# Sequence edits in an 83-residue minibinder against the VapC45 PIN-like protein

A single lysine dominated this site. It lay on a target helix among alanines and a leucine, so a binder strand crossing it had to offer both negative charge and greasy surface within a few residues. The target was the VapC45 PIN-like domain-containing protein from Actinomycetota; PIN domains are best known as nucleases. All structures and outcomes below were computed by a structure prediction model, and no assay measured binding.

Target sequence: MAARFFVDENDLALGKALAAMHDGVVYPGHPELPEVPRRTQDDLWLPVIGERQLVVITRDRRIRYRPVEKRAWVDHRVRGFVLTGTGSQSTTDSLAILERHWSALTALAEERPVGPWMHAVTTGSVREVDLS

Starting binder sequence: MRVEFDDSREEKDGVLRLYIVVIEVDEKGNSDVNILVMSKSPEGSSLLFVKEFKKTAKNLEEVYKVIIDALAEGDEELDKYSQ

The predicted pose of the binder on its target:
């Protein structure tokens, strides 16, 4: 089964570009995701993502360290990928990184259907983040 | 206060040319405009080309001009890439 992904509003153009490249990608305001309209706060969409079993893709690398969002991620058993490093500064750079790793991200999402987990994604790597 | 525009067309050989425009308008009427002109392969969803424009505009007329100019430039660059 192909994994379904959610790209947060930190870079809506990235979400739209990924949805055009791959099936099963949604973003805030997407017709198939009425529960998450545009401008929904992180602590409000994280529960929805958990309930829908979507895999998050985000450029907001600070989500790893914000206590409220991190706790919500863990509490709602969210699974996701955080783009980190200098290679994720533009929508184009982020798209290139995600396309480079897309098969690995998809495989990981299928191999680990139960969260919570988070991986940091750079040009050269996909590495698990310690959520403890 | 947000306007989104997506368009696509199929070219010869099935290559898909994509236009993605995301506009964020503040309460003062200022806009941040993010524009992508992309192409992808007909199979395997391989990204062949992408050009990104990040622009600002003070009013709706400027938004329209910024988009038209960026799409024309992006099309020209993609045409050269596709020789």
């Amino acid at each position: 089964m192909a994994a379904r992904f959610f790209v947060d509003e930190n870079d809506l153009a990235l979400g739209k570009a990924l949805a055009a490249m791959h099936d099963g990608v949604v973003y805030p305001g997407h017709p198939e995701l009425p529960e998450v309209p545009r401008r929904t706060q992180d602590d409000l969409w994280l529960p929805v993502i958990g309930e829908r079993q979507l895999v998050v893709i985000t450029r907001d690398r600070r989500i790893r360290y914000r206590p409220v969002e991190k706790r919500a991620w863990v509490d709602h058993r969210v699974r996701g990928f955080v783009l980190t490093g200098t290679g994720s500064q533009s929508t184009t750079d982020s798209l290139a990184i995600l396309e480079r790793h897309w098969s690995a991200l998809t495989a990981l999402a299928e191999e680990r259907p139960v969260g919570p987990w988070m991986h940091a994604v750079t040009t050269g790597s996909v590495r698990e983040v310690d959520l403890s | 206060m947000r306007v989104e525009f997506d368009d696509s067309r199929e070219e010869k050989d099935g290559v898909l040319r994509l236009y993605i425009v995301v506009i964020e308008v503040d309460e003062k009427g200022n806009s941040d405009v993010n524009i992508l002109v992309m192409s992808k392969s007909p199979e395997g969803s391989s990204l062949l080309f992408v050009k990104e424009f990040k622009k600002t505009a003070k009013n709706l007329e400027e938004v329209y001009k910024v988009i038209i100019d960026a799409l024309a430039e992006g099309d020209e660059e993609l045409d050269k890439y596709s020789q």

The lysine is K16 of the target. In the starting model, binder residues E4 and D6 on strand 1 formed salt bridges with it, while I20 and V22 on strand 2 packed against it. E4 also paired with target R38, and E24 with target R39. Further along, L36, M38 and K40 on strand 3 covered target A13, A17, A20, M21 and T91. The loop residues S45 and L47 met M21, and V50 and E52 on strand 4 reached T91 and T92. Each variant below was compared with the best design so far, called the parent.

## 1. V22->L and N34->H

V22, on strand 2, packed on target L12, A13 and K16. N34, on strand 3, made only marginal contact with A13 and T91. With both edits, predicted affinity rose by a large margin, and the variant became the parent. L22 kept the same three neighbors, while H34 packed on A13 and hydrogen-bonded to T91. The larger side chains probably filled the site better, though the pair was not separated.

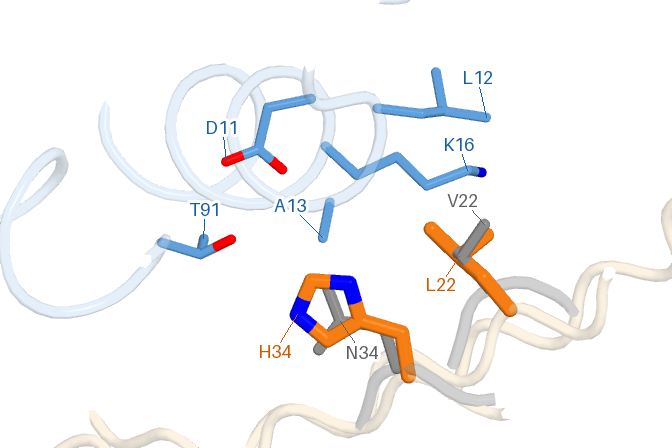
Close-up of V22->L and N34->H, with old side chains in gray, new ones in orange and target residues D11, L12, A13, K16 and T91 in blue. These views use one predicted model apiece and draw its polar contacts as dashes; a bond that most other predictions lack is treated as absent in the text.

## 2. M38->F and E52->D

M38, on strand 3, packed on target A17 and M21. E52, on strand 4, hydrogen-bonded to the side chains and backbone of T91 and T92. This variant was a far poorer predicted binder, and the parent stayed. The model no longer placed the binder with confidence, so no new contacts can be read. Aspartate keeps the charge but is shorter, and may not have reached the threonines; the pairing leaves this unproven.

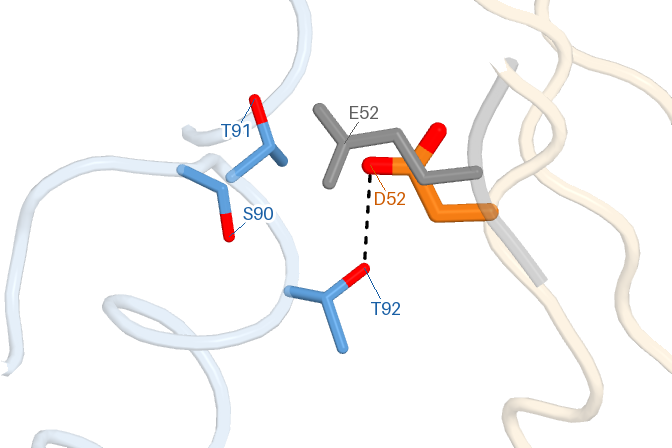
Close-up of E52->D beside target residues S90, T91 and T92.

## 3. S46->F and V50->Q

S46, in the loop before strand 4, grazed target M21, and V50 packed on T92. Predicted affinity fell steeply, so neither edit was kept. Here too the pose was lost. Glutamine put a longer, polar side chain where a compact hydrophobic one had been, which is one possible cause; the bulky F46 is another.

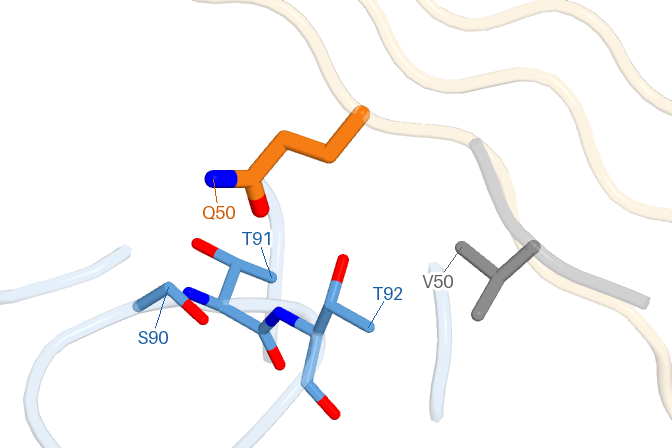
Close-up of V50->Q, laid onto the parent's pose, with target residues S90, T91 and T92.

## 4. I20->Y and L36->M

I20, on strand 2, packed on target K16 and A17; L36, on strand 3, packed on A13 and T91. The parent survived this comparison easily, as the variant was a much poorer predicted binder with no dependable placement. L36->M exchanged one hydrophobic residue for another, so the larger, more polar Y20 is the likelier suspect, but only by inference.

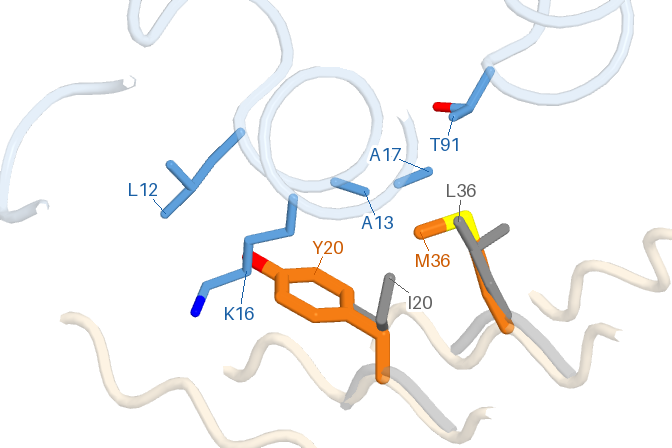
Close-up of I20->Y and L36->M, laid onto the parent's pose, with target residues L12, A13, K16, A17 and T91.

## 5. E4->D and L18->F

E4, on strand 1, packed on target K16 and formed salt bridges with K16 and R38. L18, on strand 2, only brushed A20. Predicted affinity was essentially unchanged, and the parent was retained. D4 held R38 but not K16, perhaps because it is shorter, while F18 packed on A20. Elsewhere, D6 lost its contacts with K16 and H34 its hydrogen bond to T91, whereas K40 gained a hydrogen bond to the backbone of M21 and L47 packed on E99.

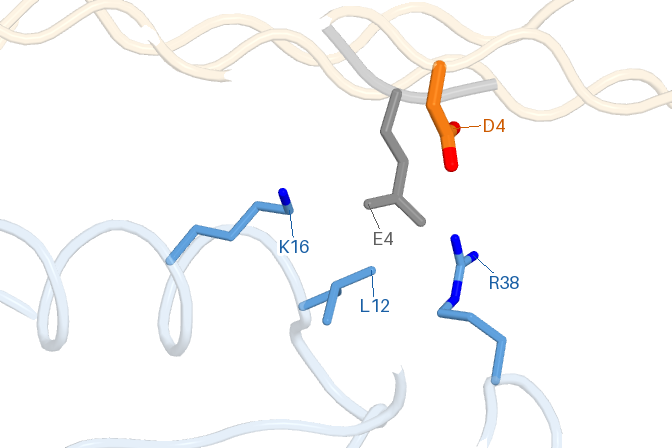
Close-up of E4->D beside target residues L12, K16 and R38.

## 6. E4->Q and E24->K

E4 again stood between target K16 and R38, and E24, on strand 2, formed a salt bridge with R39. The result was a steep drop in predicted affinity, and the edits were discarded. The model gave no reliable pose. Q4 was neutral and K24 positive, so both edits removed negative charge facing a basic part of the target, a probable reason for the loss.

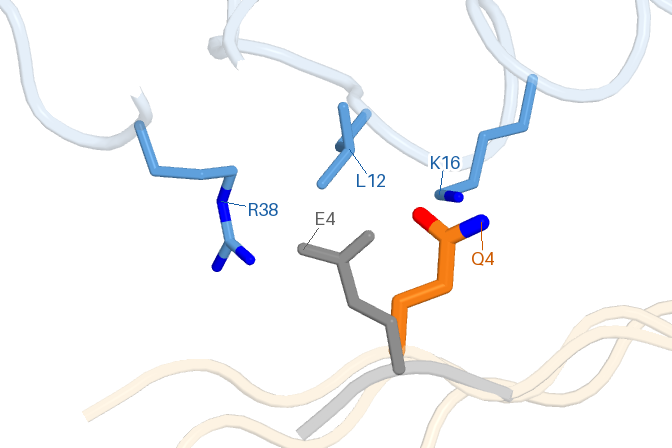
Close-up of E4->Q, laid onto the parent's pose, with target residues L12, K16 and R38.

## 7. M1->A and I20->T

M1, at the start of strand 1, made slight contact with target R39, and I20 packed on K16 and A17. Far poorer predicted binding followed, and the parent was unchanged. A1 still grazed R39, but T20 kept only a faint contact with K16, and R2 no longer packed on R38. Threonine is smaller and more polar than isoleucine, which probably cost hydrophobic contact.

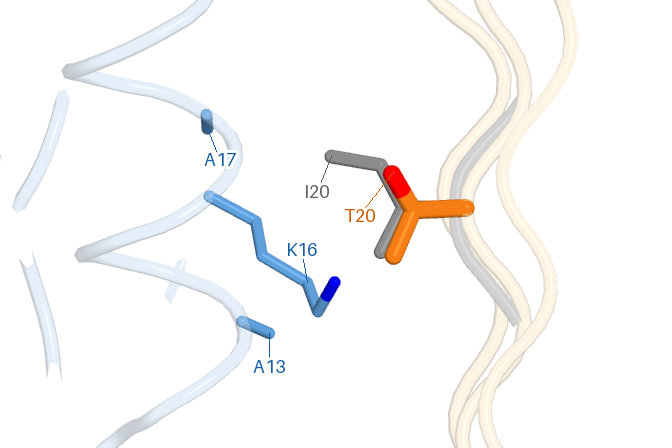
Close-up of I20->T beside target residues A13, K16 and A17.

## 8. E4->N and H34->Y

E4 carried the salt bridges to target K16 and R38; H34 packed on A13 and hydrogen-bonded to T91. Predicted affinity fell heavily, leaving the parent in place. Y34 reproduced both contacts of H34. N4, however, had only a hydrogen bond to K16, and packing by R2 on R38, L22 on K16 and L36 on A13 disappeared. The loss of charge at position 4 is the likelier explanation.

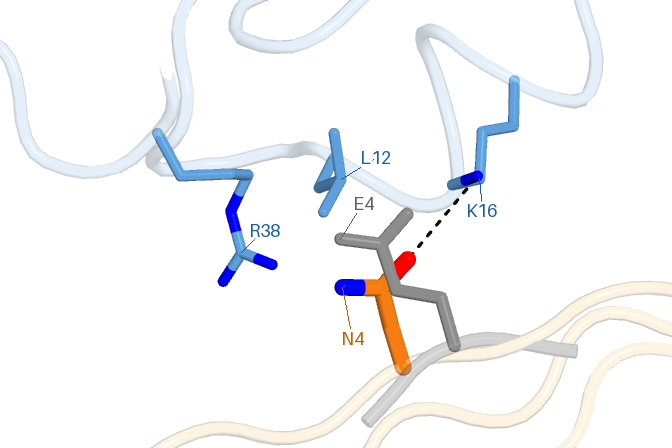
Close-up of E4->N beside target residues L12, K16 and R38.

## 9. E24->G and K40->N

E24 paired with target R39. K40, on strand 3, hydrogen-bonded to the backbone of A20 and packed on M21. This variant, too, was a much poorer predicted binder and was set aside. Its interface could not be read with confidence. G24 had no side chain to offer R39, and N40 was shorter and uncharged, so either edit could have contributed.

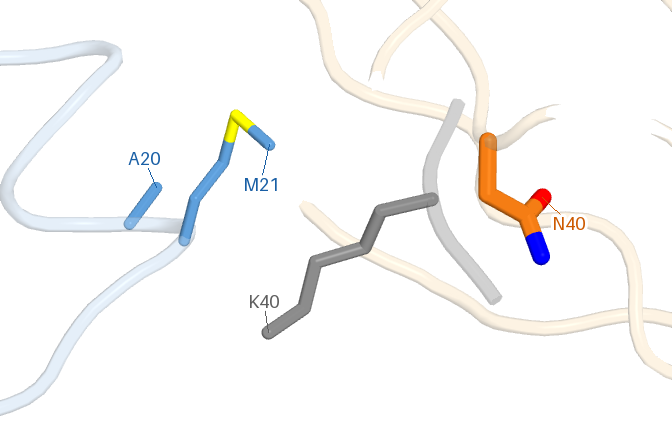
Close-up of K40->N beside target residues A20 and M21.

## 10. M38->F and V50->A

M38 packed on target A17 and M21, and V50 on T92. Predicted affinity rose clearly, and both edits were carried into a new parent. F38 and A50 kept the contacts of the residues they replaced. L47 also packed on A96 and E99, and E52 on T92, while E4 and D6 kept their salt bridges to K16 but no longer packed on it. An aromatic ring beside M21 and a smaller residue by T92 seem compatible with the site; which one helped is unknown.

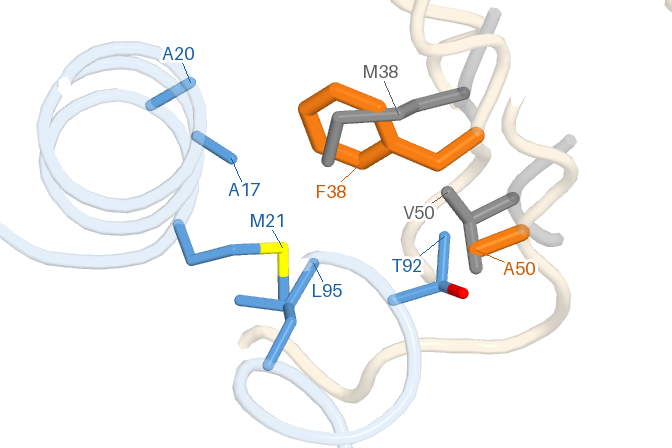
Close-up of M38->F and V50->A beside target residues A17, A20, M21, T92 and L95.

## 11. R2->P and V63->A

In the new parent, R2 on strand 1 formed a salt bridge with target E9 and packed on L12, despite lying near the like-charged R38 and R39. V63, on the binder's helix, had no steady target contact. The variant was a poorer predicted binder, and the parent held. P2 packed on R39 but could not pair with E9, a plausible cost. E52 also lost its hydrogen bond to the T92 side chain.

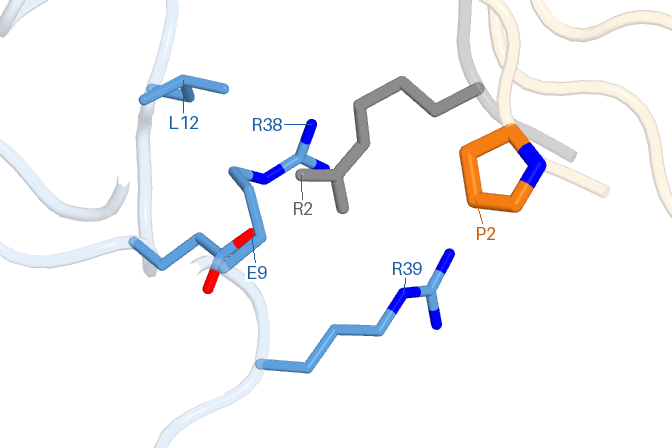
Close-up of R2->P beside target residues E9, L12, R38 and R39.

## 12. D7->P and L18->F

D7, on strand 1, had no steady target contact, and L18 skimmed A20. Predicted affinity fell, so the parent remained. P7 packed on A20 and F18 on A20 and M21. E24 gained a salt bridge with R38 and K40 one with E99, and F38 packed on L95, yet the R2–E9 and D6–K16 salt bridges and the H34–T91 hydrogen bond were lost. The added contacts evidently did not compensate in the prediction.

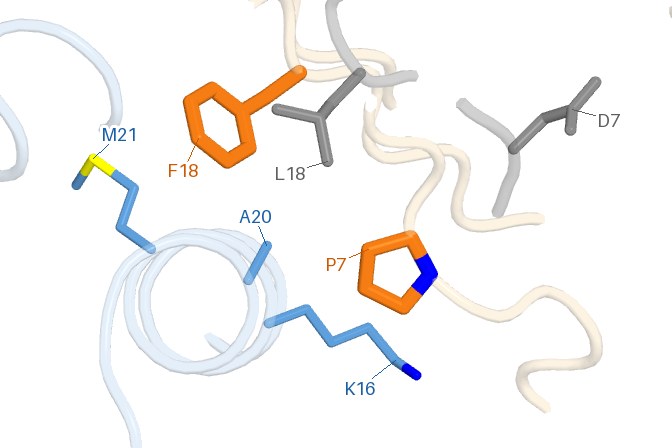
Close-up of D7->P and L18->F beside target residues K16, A20 and M21.

## 13. E4->D and L18->F

This pair was tried again on the newer parent, where E4 bridged target K16 and R38 and L18 still barely met A20. This time it was a poorer predicted binder, and the parent was kept. D4 preserved both salt bridges and F18 packed on A20, but S45 lost its hydrogen bond to the M21 backbone and E52 its bond to the T92 side chain. The direct contacts do not explain the decline.

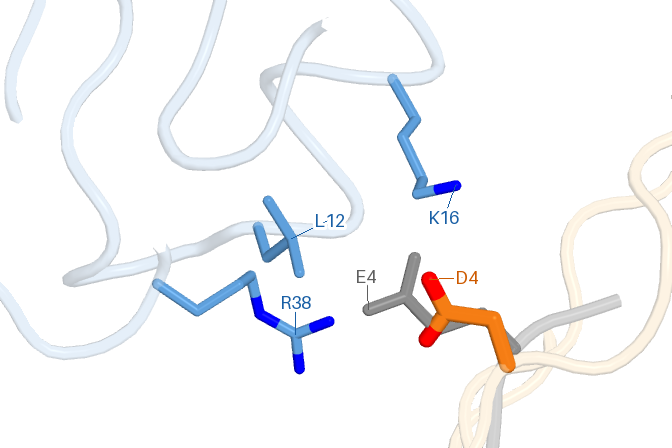
Close-up of E4->D on the newer parent, with target residues L12, K16 and R38.

## 14. E4->D and E10->V

E4 held target K16 and R38, while E10, farther along strand 1, had no steady target contact. Predicted affinity declined, and the parent stood. D4 kept R38 but lost K16, and V10 still touched nothing steadily. The shorter acid's missing salt bridge is a reasonable explanation, though an effect of E10->V cannot be excluded.

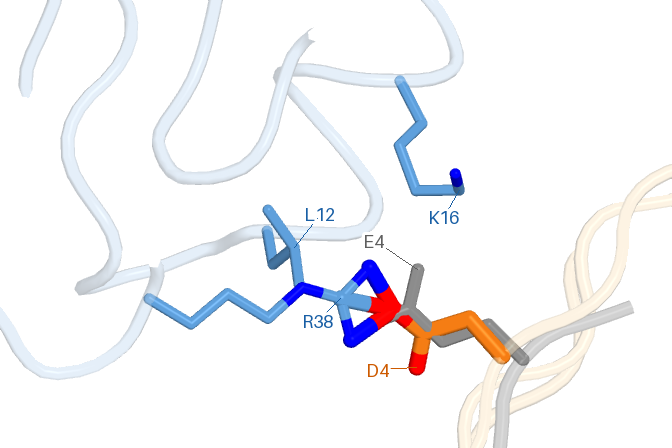
Close-up of E4->D from the pair with E10->V, showing target residues L12, K16 and R38.

## 15. R2->P and L18->F

R2 paired with target E9 and packed on L12; L18 lightly touched A20. The combination was a poorer predicted binder, and neither edit was adopted. P2 had no steady contact, while F18 packed on A20 and M21. M1 packed on R39, E24 gained R38 and F38 gained L95, but D6 lost K16, H34 lost T91 and K40 lost the A20 backbone. Removing the charge of R2 probably contributed.

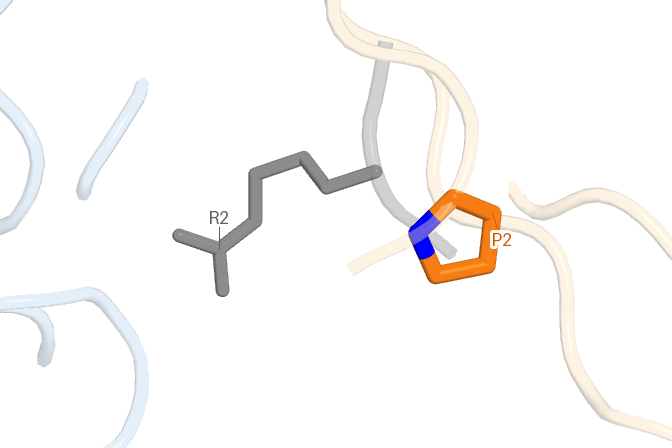
Close-up of R2->P, with the old binder laid onto the new pose and no target residue close enough to be drawn.

## 16. F38->S and K40->E

F38 packed on target A17 and M21, and K40 hydrogen-bonded to the A20 backbone while packing on M21. Predicted affinity collapsed, and the parent was untouched. No trustworthy pose emerged. S38 was small and polar where an aromatic ring had packed, and E40 reversed the charge of K40; both are credible causes.

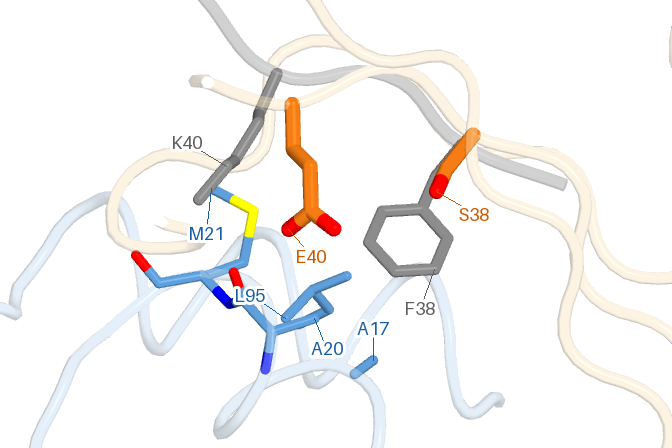
Close-up of F38->S and K40->E, laid onto the parent's pose, with target residues A17, A20, M21 and L95.

## 17. R2->L and E52->P

R2 formed its salt bridge with target E9, and E52 hydrogen-bonded to T91 and T92. Much poorer predicted binding resulted, and the parent stayed. The interface was not confidently modelled. L2 could not pair with E9, and P52 lacked the carboxylate that had engaged the threonines, so polar contacts were probably lost at both ends.

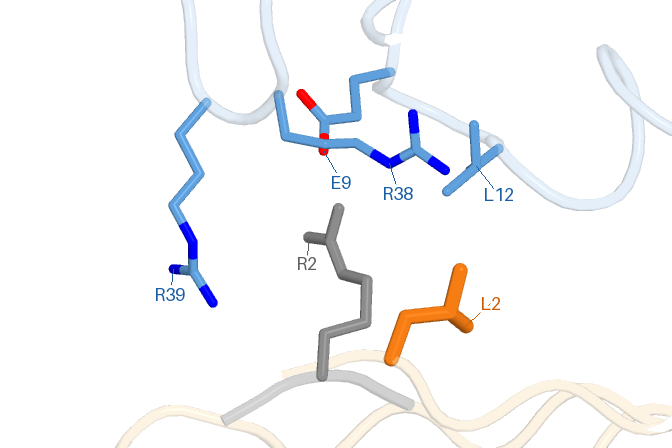
Close-up of R2->L, laid onto the parent's pose, with target residues E9, L12, R38 and R39.

## 18. S45->Q and E52->Y

S45, in the loop, hydrogen-bonded to the backbone of target M21, and E52 to T91 and T92. This variant was a far poorer predicted binder, and the parent was not replaced. Once more, the model supplied no firm placement. Y52 exchanged a compact acid for a bulky, neutral ring, which may have disrupted the threonine contacts, although S45->Q could share the blame.

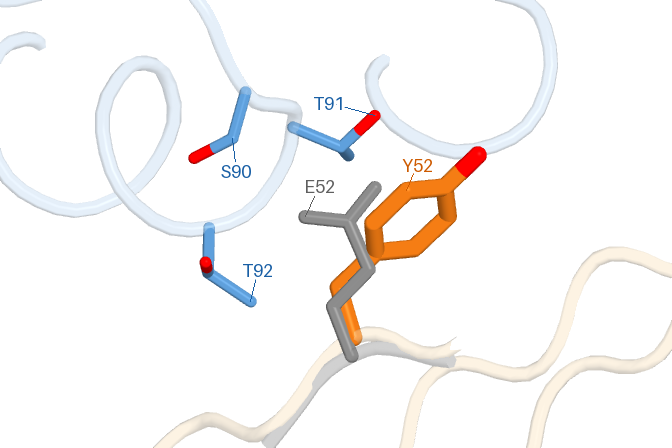
Close-up of E52->Y, laid onto the parent's pose, with target residues S90, T91 and T92.

## The final design

The best design overall was the variant of section 10, carrying V22->L, N34->H, M38->F and V50->A. Its predicted affinity was far above that of the starting binder, and its modelled interface was confident.

Final binder sequence: MRVEFDDSREEKDGVLRLYIVLIEVDEKGNSDVHILVFSKSPEGSSLLFAKEFKKTAKNLEEVYKVIIDALAEGDEELDKYSQ

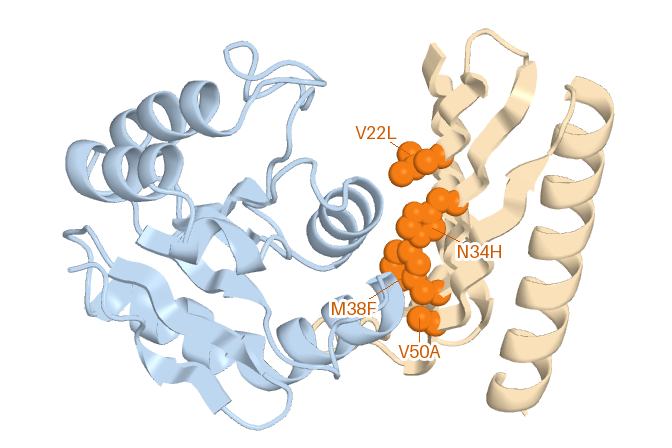
The whole final complex, with the target in pale blue, the binder in pale orange and the side chains that differ from the start as orange spheres.

## What this target wants from a binder

The predictions favored acids facing the target's basic residues K16, R38 and R39. At binder position 4, glutamate was never bettered: aspartate was neutral at best, and the variants with neutral Q or N fell far. E24 appeared to serve R39, since variants with K or G there also fell far. R2 faced target E9, and every variant with P or L in its place lost ground.

Between these charges, the alanine-rich helix favored hydrophobic side chains of suitable size. Isoleucine suited position 20, where Y and T both accompanied large losses. Leucine at 22 and histidine at 34 arrived together in a large gain, so their shares are unknown. Phenylalanine at 38 rose with V50->A but fell with E52->D, so it appears acceptable in the right company; serine there accompanied a collapse. K40, beside A20 and M21, is best left as lysine.

At the T91 and T92 end, E52 looked least replaceable: D, P and Y each came with a large loss. Position 50 accepted small alanine, while the variant with glutamine failed. Enlarging L18 to phenylalanine added contact with A20 but never brought a predicted gain. Nearly all these edits came in pairs, so each lesson is a lean rather than a proof. The safest reading is to keep the charged contacts, match hydrophobic size to the helix, and not assume that an extra contact means better predicted binding.